# Shaping an antibody Fv against a DUF2914 domain

A single tryptophan stands out among the aliphatic, aromatic and charged side chains of this binding site, most of which lie on beta strands. The target is a DUF2914 domain-containing protein from Gammaproteobacteria, and the binder is an antibody Fv.

Target: MKISLSRFILFTTMAWCLVNTPAHAQDGIWDRDHIARGILTSGIEDREPVDDLGTETVHPGNAEWRVYFFTQVLQQNDMEIAHLWFHGGELVAEVALPIGSENWRTYSSKVIRPQDSGDWRVLVVNSEQEMLLEYNFYVAGSE

Starting design: VH: EVQLVQSGAEVKKPGASVKVSCKASGYDIADYDLYWVRQAPGQGLEWIGEIYSKYDSINFNEKFKSRATLTVDTSTSTAYLELSSLRSEDTAVYYCARSSSGGYWGQGTLVTVSS VL: DIQMTQSPSSLSASVGDRVTITCKASQNIDHHLAWFQQKPGKAPKGLIRSASYLQSGVPSRFSGSGSGTDFTLTISSLQPEDFATYYCQQNDELPLTFGQGTKVEIK

Folding the sequences together gives this model.
């Protein structure tokens, strides 16, 4: 039984690609008709995000770092939404958010501790259980 | 119409186990997070844990983690809380509830632990 | 764990009174707070989500306010059906925790 060199190369290449693949900007479901903006931010001022942390960020090392997920929601004013926060596949917060108009800005937040590095996700779901946004992000441990 | 219907009252001796059921109707039990909360007689509310089957997520209050088991049987639309090594301070009404805001609650199951 | 402290533990009031109940969190919980009503022998009923969002079917005499650590539930004109125990609950961080409750009694 011959084991070809190309099978070994392909397996090794696939493993390296998985380990060394850079984070993507946005790779989840995003209903652009109903979510105009979805932004991971370090703060909210005057109902706007102060920055955009993107999908890969580094924990600043603070014992308690509060991160915000901002959403600008369109045409959901007869419904409500929720932000579901996941860390490592486990639900860690569920925040119900009212929608006050056809173009509504709202947010939720979560404290991320240095030991809570790794894979995070925010799901935005409406009251009819339609997924409007899946926002995946990675928090690298501080140095 | 969303309903959560729980199993009947239980009387147990210290050291035993109890398994409380919560049957959901009017929705797919896997699609929502389900909480378990208890209330000792004359006392406030205490969160035991949660299970969200769609996402394979189970979380416990650390106080109960070594003794509590949460499961969902999607084929019967029924959730279960099992609590082992019962003590008299576990005497309480046990509730299941859908969502953290508490929009839908079961009627409660009284578990009495006495020697 | 986040401790939730309600004030007062109990109060007596008359129909038509304005009732105010406060809830203080041991740390900043943003707006991640809910209010529940419970009558004797019944399951809790959700009133308020996200500090100020009124649950469907809840009368408009109920309102909630606050963010951070200090929160308030207000009943603008107390009705006979409002005599109950009220609980706040934070959903900022696991484990979810409740205030000790405020019993509202008829004067």
């Amino acid at each position: 039984m011959k084991i070809s060199l190309s099978r070994f190369i392909l397996f090794t290449t696939m493993a390296w690609c998985l380990v060394n693949t850079p984070a993507h900007a946005q790779d989840g479901i995003w209903d652009r008709d109903h979510i105009a903006r979805g932004i991971l931010t370090s703060g909210i001022e005057d109902r706007e995000p102060v920055d955009d942390l993107g999908t890969e960020t580094v924990h600043p090392g603070n014992a308690e770092w509060r991160v915000y997920f901002f959403t600008q929601v369109l045409q959901q004013n007869d419904m409500e939404i929720a932000h579901l926060w996941f860390h490592g596949g486990e639900l860690v917060a569920e925040v119900a958010l009212p929608i006050g108009s056809e173009n509504w800005r709202t947010y939720s937040s979560k404290v991320i501790r240095p030991q809570d590095s790794g894979d995070w996700r925010v799901l935005v779901v409406n009251s009819e259980q339609e997924m409007l946004l899946e926002y995946n992000f990675y928090v690298a441990g501080s140095e | 119409e969303v309903q959560l219907v729980q199993s009947g009252a239980e009387v147990k001796k210290p050291g035993a186990s109890v398994k409380v059921s919560c049957k959901a109707s009017g929705y797919d039990i896997a699609d929502y997070d389900l909480y378990w909360v208890r209330q000792a007689p004359g006392q406030g509310l205490e969160w035991i844990g949660e299970i969200y089957s769609k996402y394979d997520s189970i979380n416990f209050n650390e106080k109960f983690k070594s003794r509590a088991t949460l499961t969902v049987d999607t084929s019967t639309s029924t959730a279960y809380l099992e609590l082992s090594s019962l003590r008299s301070e576990d005497t309480a009404v046990y509730y299941c509830a859908r969502s953290s805001s508490g929009g839908y609650w079961g009627q409660g199951t009284l578990v009495t632990v006495s020697s | 764990d986040i401790q939730m402290t309600q004030s007062p533990s109990s109060l007596s009031a008359s129909v038509g009174d304005r009732v105010t109940i406060t809830c203080k969190a041991s740390q900043n919980i943003d707006h991640h707070l809910a209010w529940f009503q419970q009558k004797p022998g019944k399951a809790p009923k959700g009133l308020i989500r996200s500090a100020s969002y009124l649950q469907s079917g809840v009368p408009s005499r109920f309102s909630g306010s606050g963010s951070g650590t200090d929160f308030t539930l207000t009943i603008s004109s107390l009705q006979p059906e409002d005599f109950a125990t009220y609980y706040c609950q934070q959903n900022d961080e696991l484990p979810l925790t409740f205030g000790q409750g405020t019993k509202v009694e008829i004067k």

All structures are computed, and every effect on binding is judged by a model's score rather than by experiment. Numbering runs sequentially along each chain; binder residues are marked heavy or light, and all others belong to the target. Each round modifies the running best, initially the starting design.

## 1. Light H31N

Light H31N, in CDR-L1, ranks far worse. The histidine rests against target L97 and Y107 and hydrogen-bonds to the Y107 backbone, whereas asparagine holds no lasting contact. Heavy Y52 also loses its packing against L84. The small amide probably cannot replace a ring that both packs and bonds.

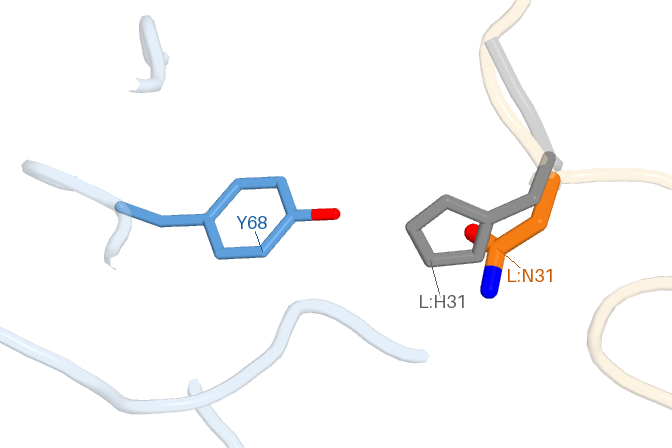
Light H31N near target Y68, with the old side chain gray, the new one orange and target residues blue. Throughout, dashed lines are the polar contacts of just the one model drawn; the description keeps to bonds found in a majority of the models.

## 2. Light N91W

With light N91W in CDR-L3, predicted affinity falls sharply. The asparagine hydrogen-bonds to the backbone of target E94. The variant cannot be placed reliably, so crowding by the bulky indole is only a plausible explanation.

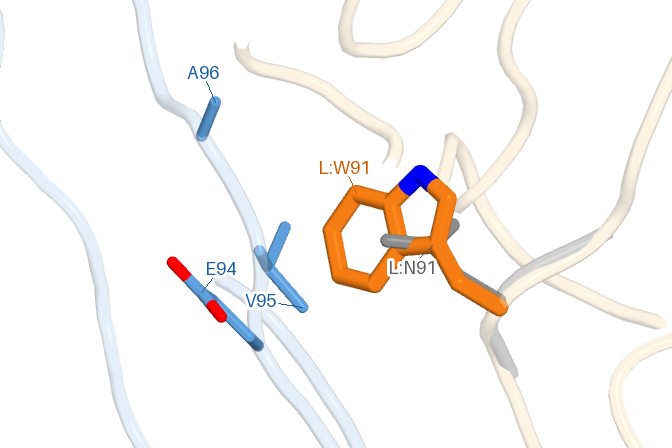
Light N91W, overlaid on the earlier pose, with target E94, V95 and A96.

## 3. Heavy S57R

Heavy S57R gives a much poorer predicted binder. This CDR-H2 serine sits against target E90 and hydrogen-bonds to both E90 and the L91 backbone. Arginine might seem a natural partner for the glutamate, but no trustworthy complex emerges; it may be too long for such close quarters.

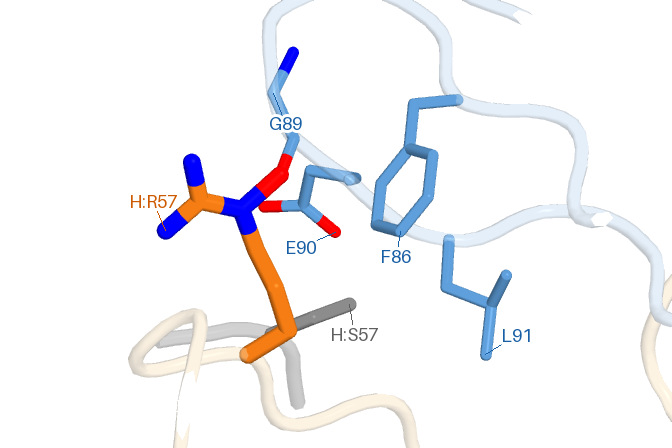
Heavy S57R with target F86, G89, E90 and L91.

## 4. Heavy S100D

Heavy S100D, in CDR-H3, ranks better and becomes the running best. Serine and aspartate both merely graze target E94, and a second acid is no obvious match for it. The contacts do not explain the gain.

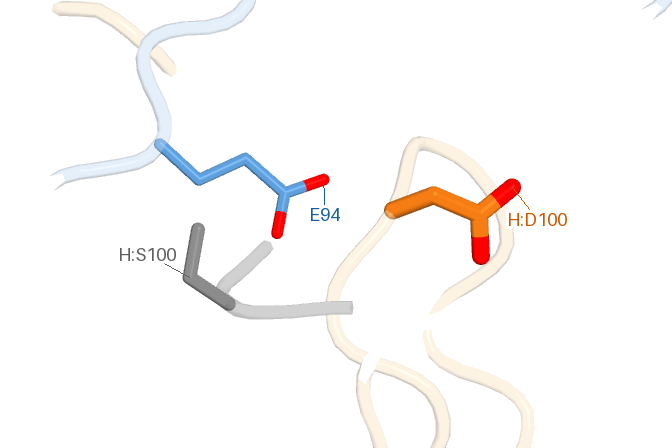
Heavy S100D beside target E94, with the old binder overlaid on the new pose.

## 5. Light Y53R

Light Y53R is predicted to bind much more weakly. Both side chains at this CDR-L2 position lie against target P98, so no lost contact accounts for the drop. Aromatic rings often stack well on proline, and a flexible, charged chain may be a poor substitute.

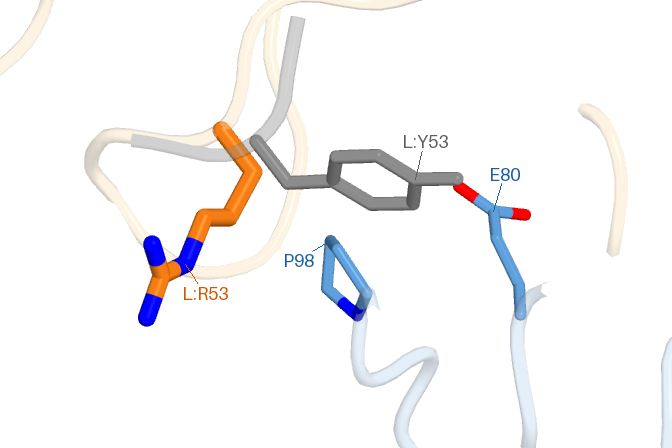
Light Y53R with target E80 and P98.

## 6. Heavy Y32K

Heavy Y32K, in CDR-H1, is far inferior by the score. Tyrosine both packs against target Q129 and hydrogen-bonds to it, while lysine only brushes it. Losing the two interactions together probably explains the cost.

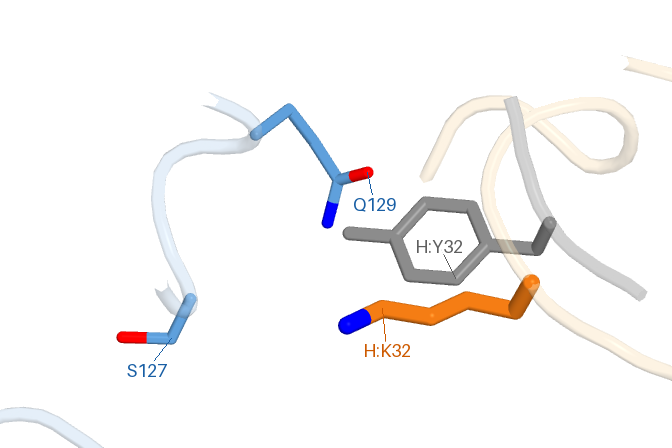
Heavy Y32K with target S127 and Q129.

## 7. Light N28Y + light S50W + light E93Y

The combination light N28Y + light S50W + light E93Y ranks far worse. Beforehand, the light N28 backbone hydrogen-bonds to target R66, light S50 bonds to the A96 backbone, and light E93 forms a salt bridge with R113. With a large aromatic added to each light CDR, the binding geometry becomes uncertain, and no single swap can be blamed.

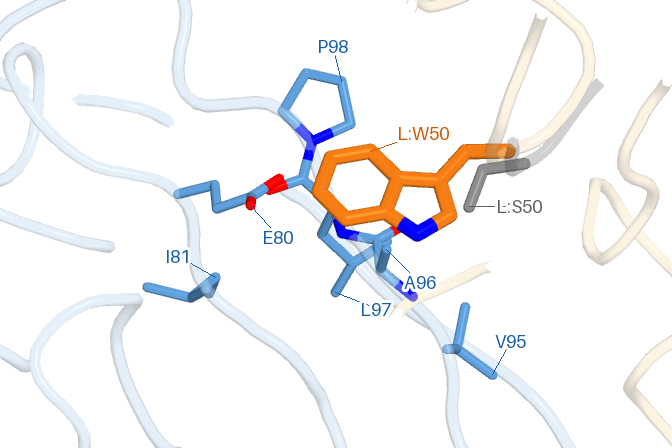
Light S50W, overlaid on the earlier pose, with target E80, I81 and V95 to P98.

## 8. Light H32L

Predicted affinity falls steeply with light H32L in CDR-L1. Histidine spans target V95, S108 and S109; leucine keeps only V95, and neighboring light H31 loses its hydrogen bond to the Y107 backbone. A purely hydrophobic side chain seems to satisfy only part of this mixed surface.

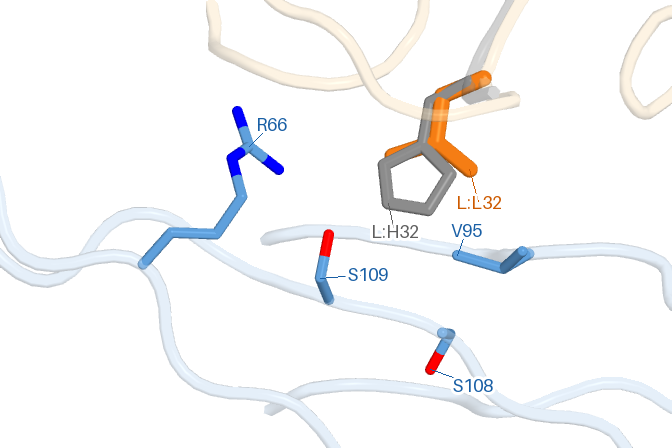
Light H32L with target R66, V95, S108 and S109.

## 9. Heavy Y55A

Heavy Y55A makes a far poorer predicted binder. The CDR-H2 tyrosine covers a hydrophobic patch formed by target L84, F86 and L123. The alanine variant has no dependable placement, which suggests that removing the ring removes an anchor.

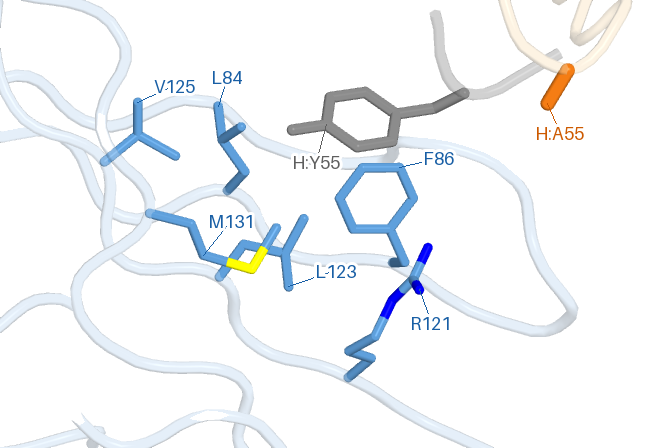
Heavy Y55A, overlaid on the earlier pose, with target residues including L84, F86 and L123.

## 10. Heavy K54F + light D30P + light Y53H

Together, heavy K54F + light D30P + light Y53H are far inferior by the score. In the running best, heavy K54 hardly reaches target Q129, light D30 hydrogen-bonds to S109, and light Y53 leans on P98. A proline side chain cannot hydrogen-bond and may reshape CDR-L1, but the modelled complex is unreliable and the three effects cannot be separated.

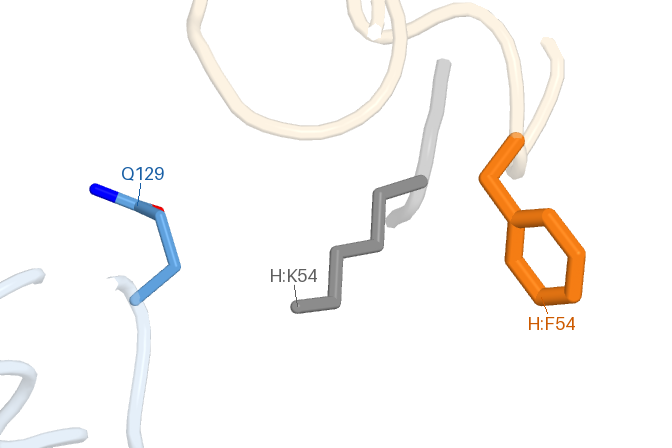
Heavy K54F, overlaid on the earlier pose, with target Q129.

## 11. Heavy D31K

Heavy D31K is predicted to bind more tightly and joins heavy S100D in the running best. This CDR-H1 position only skims target Q129 with either charge, but heavy Y52 gains a hydrogen bond to Q129. The benefit may therefore be indirect, arising from a small adjustment of neighboring loops.

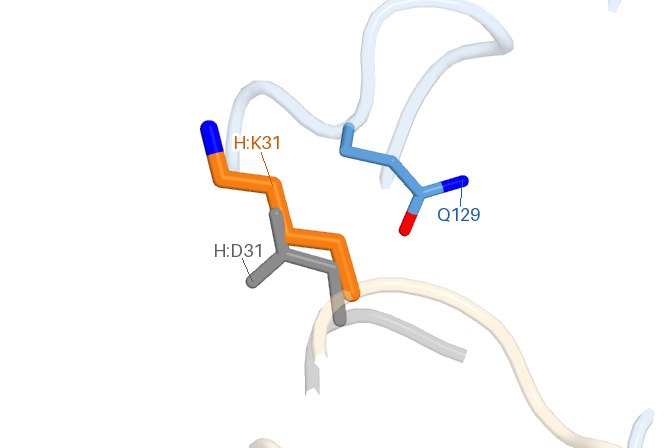
Heavy D31K beside target Q129.

## 12. Heavy D33V

Heavy D33V, also in CDR-H1, ranks about the same and is not kept. Valine removes a negative charge close to target E94 and packs against L91. Meanwhile heavy Y52 gains contact with F86 but gives up its Q129 hydrogen bond, and heavy Y55 leaves L84. The gains and losses appear to cancel.

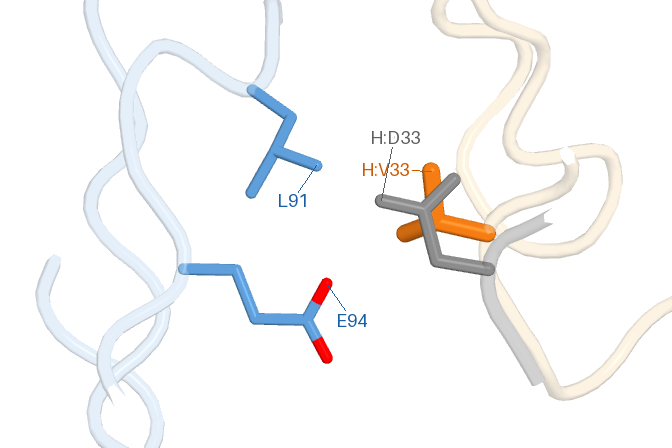
Heavy D33V with target L91 and E94.

## 13. Heavy D100S + light S50I + light L94M

With heavy D100S + light S50I + light L94M, predicted affinity rises, and all three are carried forward. The first undoes round 4, replacing an aspartate that by now has no stable contact with a serine that grazes target E94. In CDR-L2, light I50 trades a hydrogen bond to the A96 backbone for packing against L97 and P98. In CDR-L3, light M94 only brushes L91, V92 and A93, where leucine sat against V92.

Elsewhere, light Y53 now meets target W104, the site's tryptophan, light H32 bonds to the S109 backbone, and heavy S57 settles against L91. The isoleucine's hydrophobic fit is an appealing explanation, but no variant isolates it.

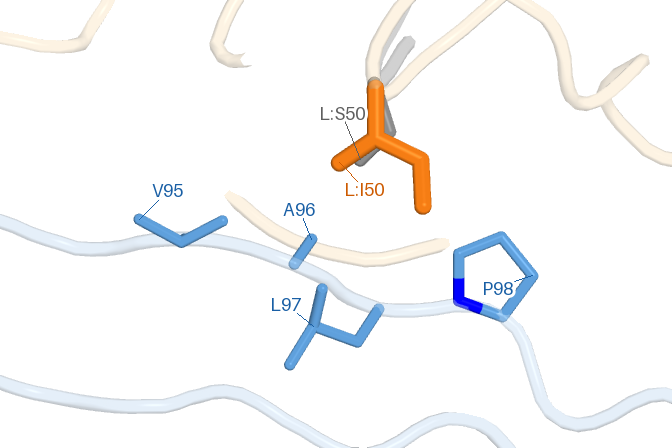
Light S50I with target V95, A96, L97 and P98.

## 14. Light H32T

Light H32T ranks far worse. Histidine packs against target V95 and S109 and bonds to the S109 backbone, while threonine scarcely reaches V95. Heavy Y52 also loses its bond to Q129, although the light D92 backbone gains one to K110. Taken with round 8, this suggests that neither hydrophobicity nor a small polar group replaces the imidazole ring.

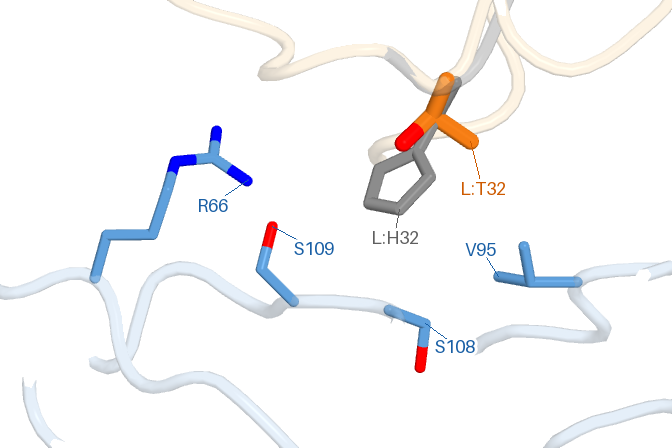
Light H32T with target R66, V95, S108 and S109.

## 15. Heavy Y55Q

Heavy Y55Q is predicted to bind far more weakly. The ring covering target L84, F86 and L123 is gone, and, as with alanine, the variant finds no convincing placement. Glutamine offers more length, but this patch probably needs a broad, largely nonpolar face.

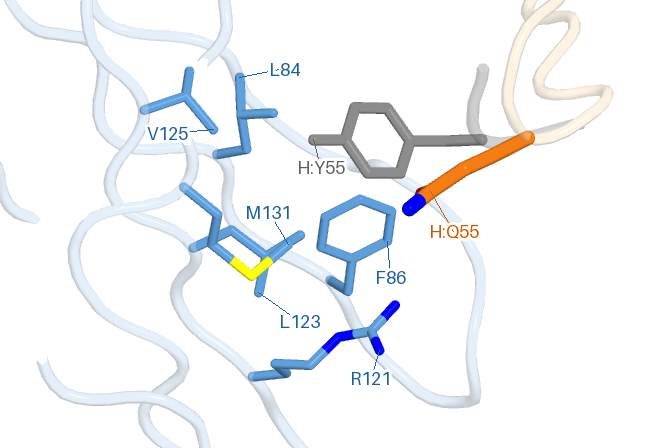
Heavy Y55Q, overlaid on the earlier pose, with target residues including L84, F86 and L123.

## What the predictions favor

The overall best is the design from round 13, which ranks far better than the start and has a confidently predicted interface. Its net swaps are heavy D31K + light S50I + light L94M.

Final design: VH: EVQLVQSGAEVKKPGASVKVSCKASGYDIAKYDLYWVRQAPGQGLEWIGEIYSKYDSINFNEKFKSRATLTVDTSTSTAYLELSSLRSEDTAVYYCARSSSGGYWGQGTLVTVSS VL: DIQMTQSPSSLSASVGDRVTITCKASQNIDHHLAWFQQKPGKAPKGLIRIASYLQSGVPSRFSGSGSGTDFTLTISSLQPEDFATYYCQQNDEMPLTFGQGTKVEIK

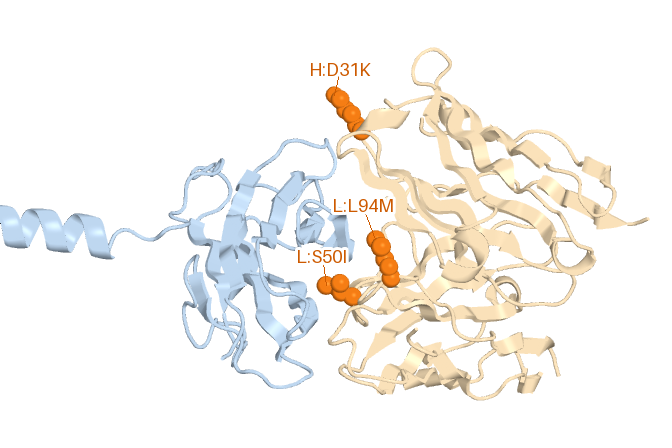
The final complex, with the target pale blue, the binder pale orange and side chains that differ from the start as orange spheres.

The predictions favor rings at the main contacts: tyrosine at heavy 55 over target L84, F86 and L123, at heavy 32 against Q129, and at light 53 against P98 and W104. Histidines at light 31 and 32 combine packing with hydrogen bonds to the backbone at Y107 and S109.

Compact polar residues are preferred to the bulky ones tried at heavy 57 and light 91, and lysine is preferred to aspartate at heavy 31. Isoleucine at light 50 fits against L97 and P98, though its support comes only from a combined swap. Three salt bridges persist, none tested alone: light R49 with target E80, light D92 with R66, and light E93 with R113.

For predicted affinity, the changes to avoid are trading those rings for small, aliphatic or flexible side chains, and putting large residues where small ones lie close to the target's backbone.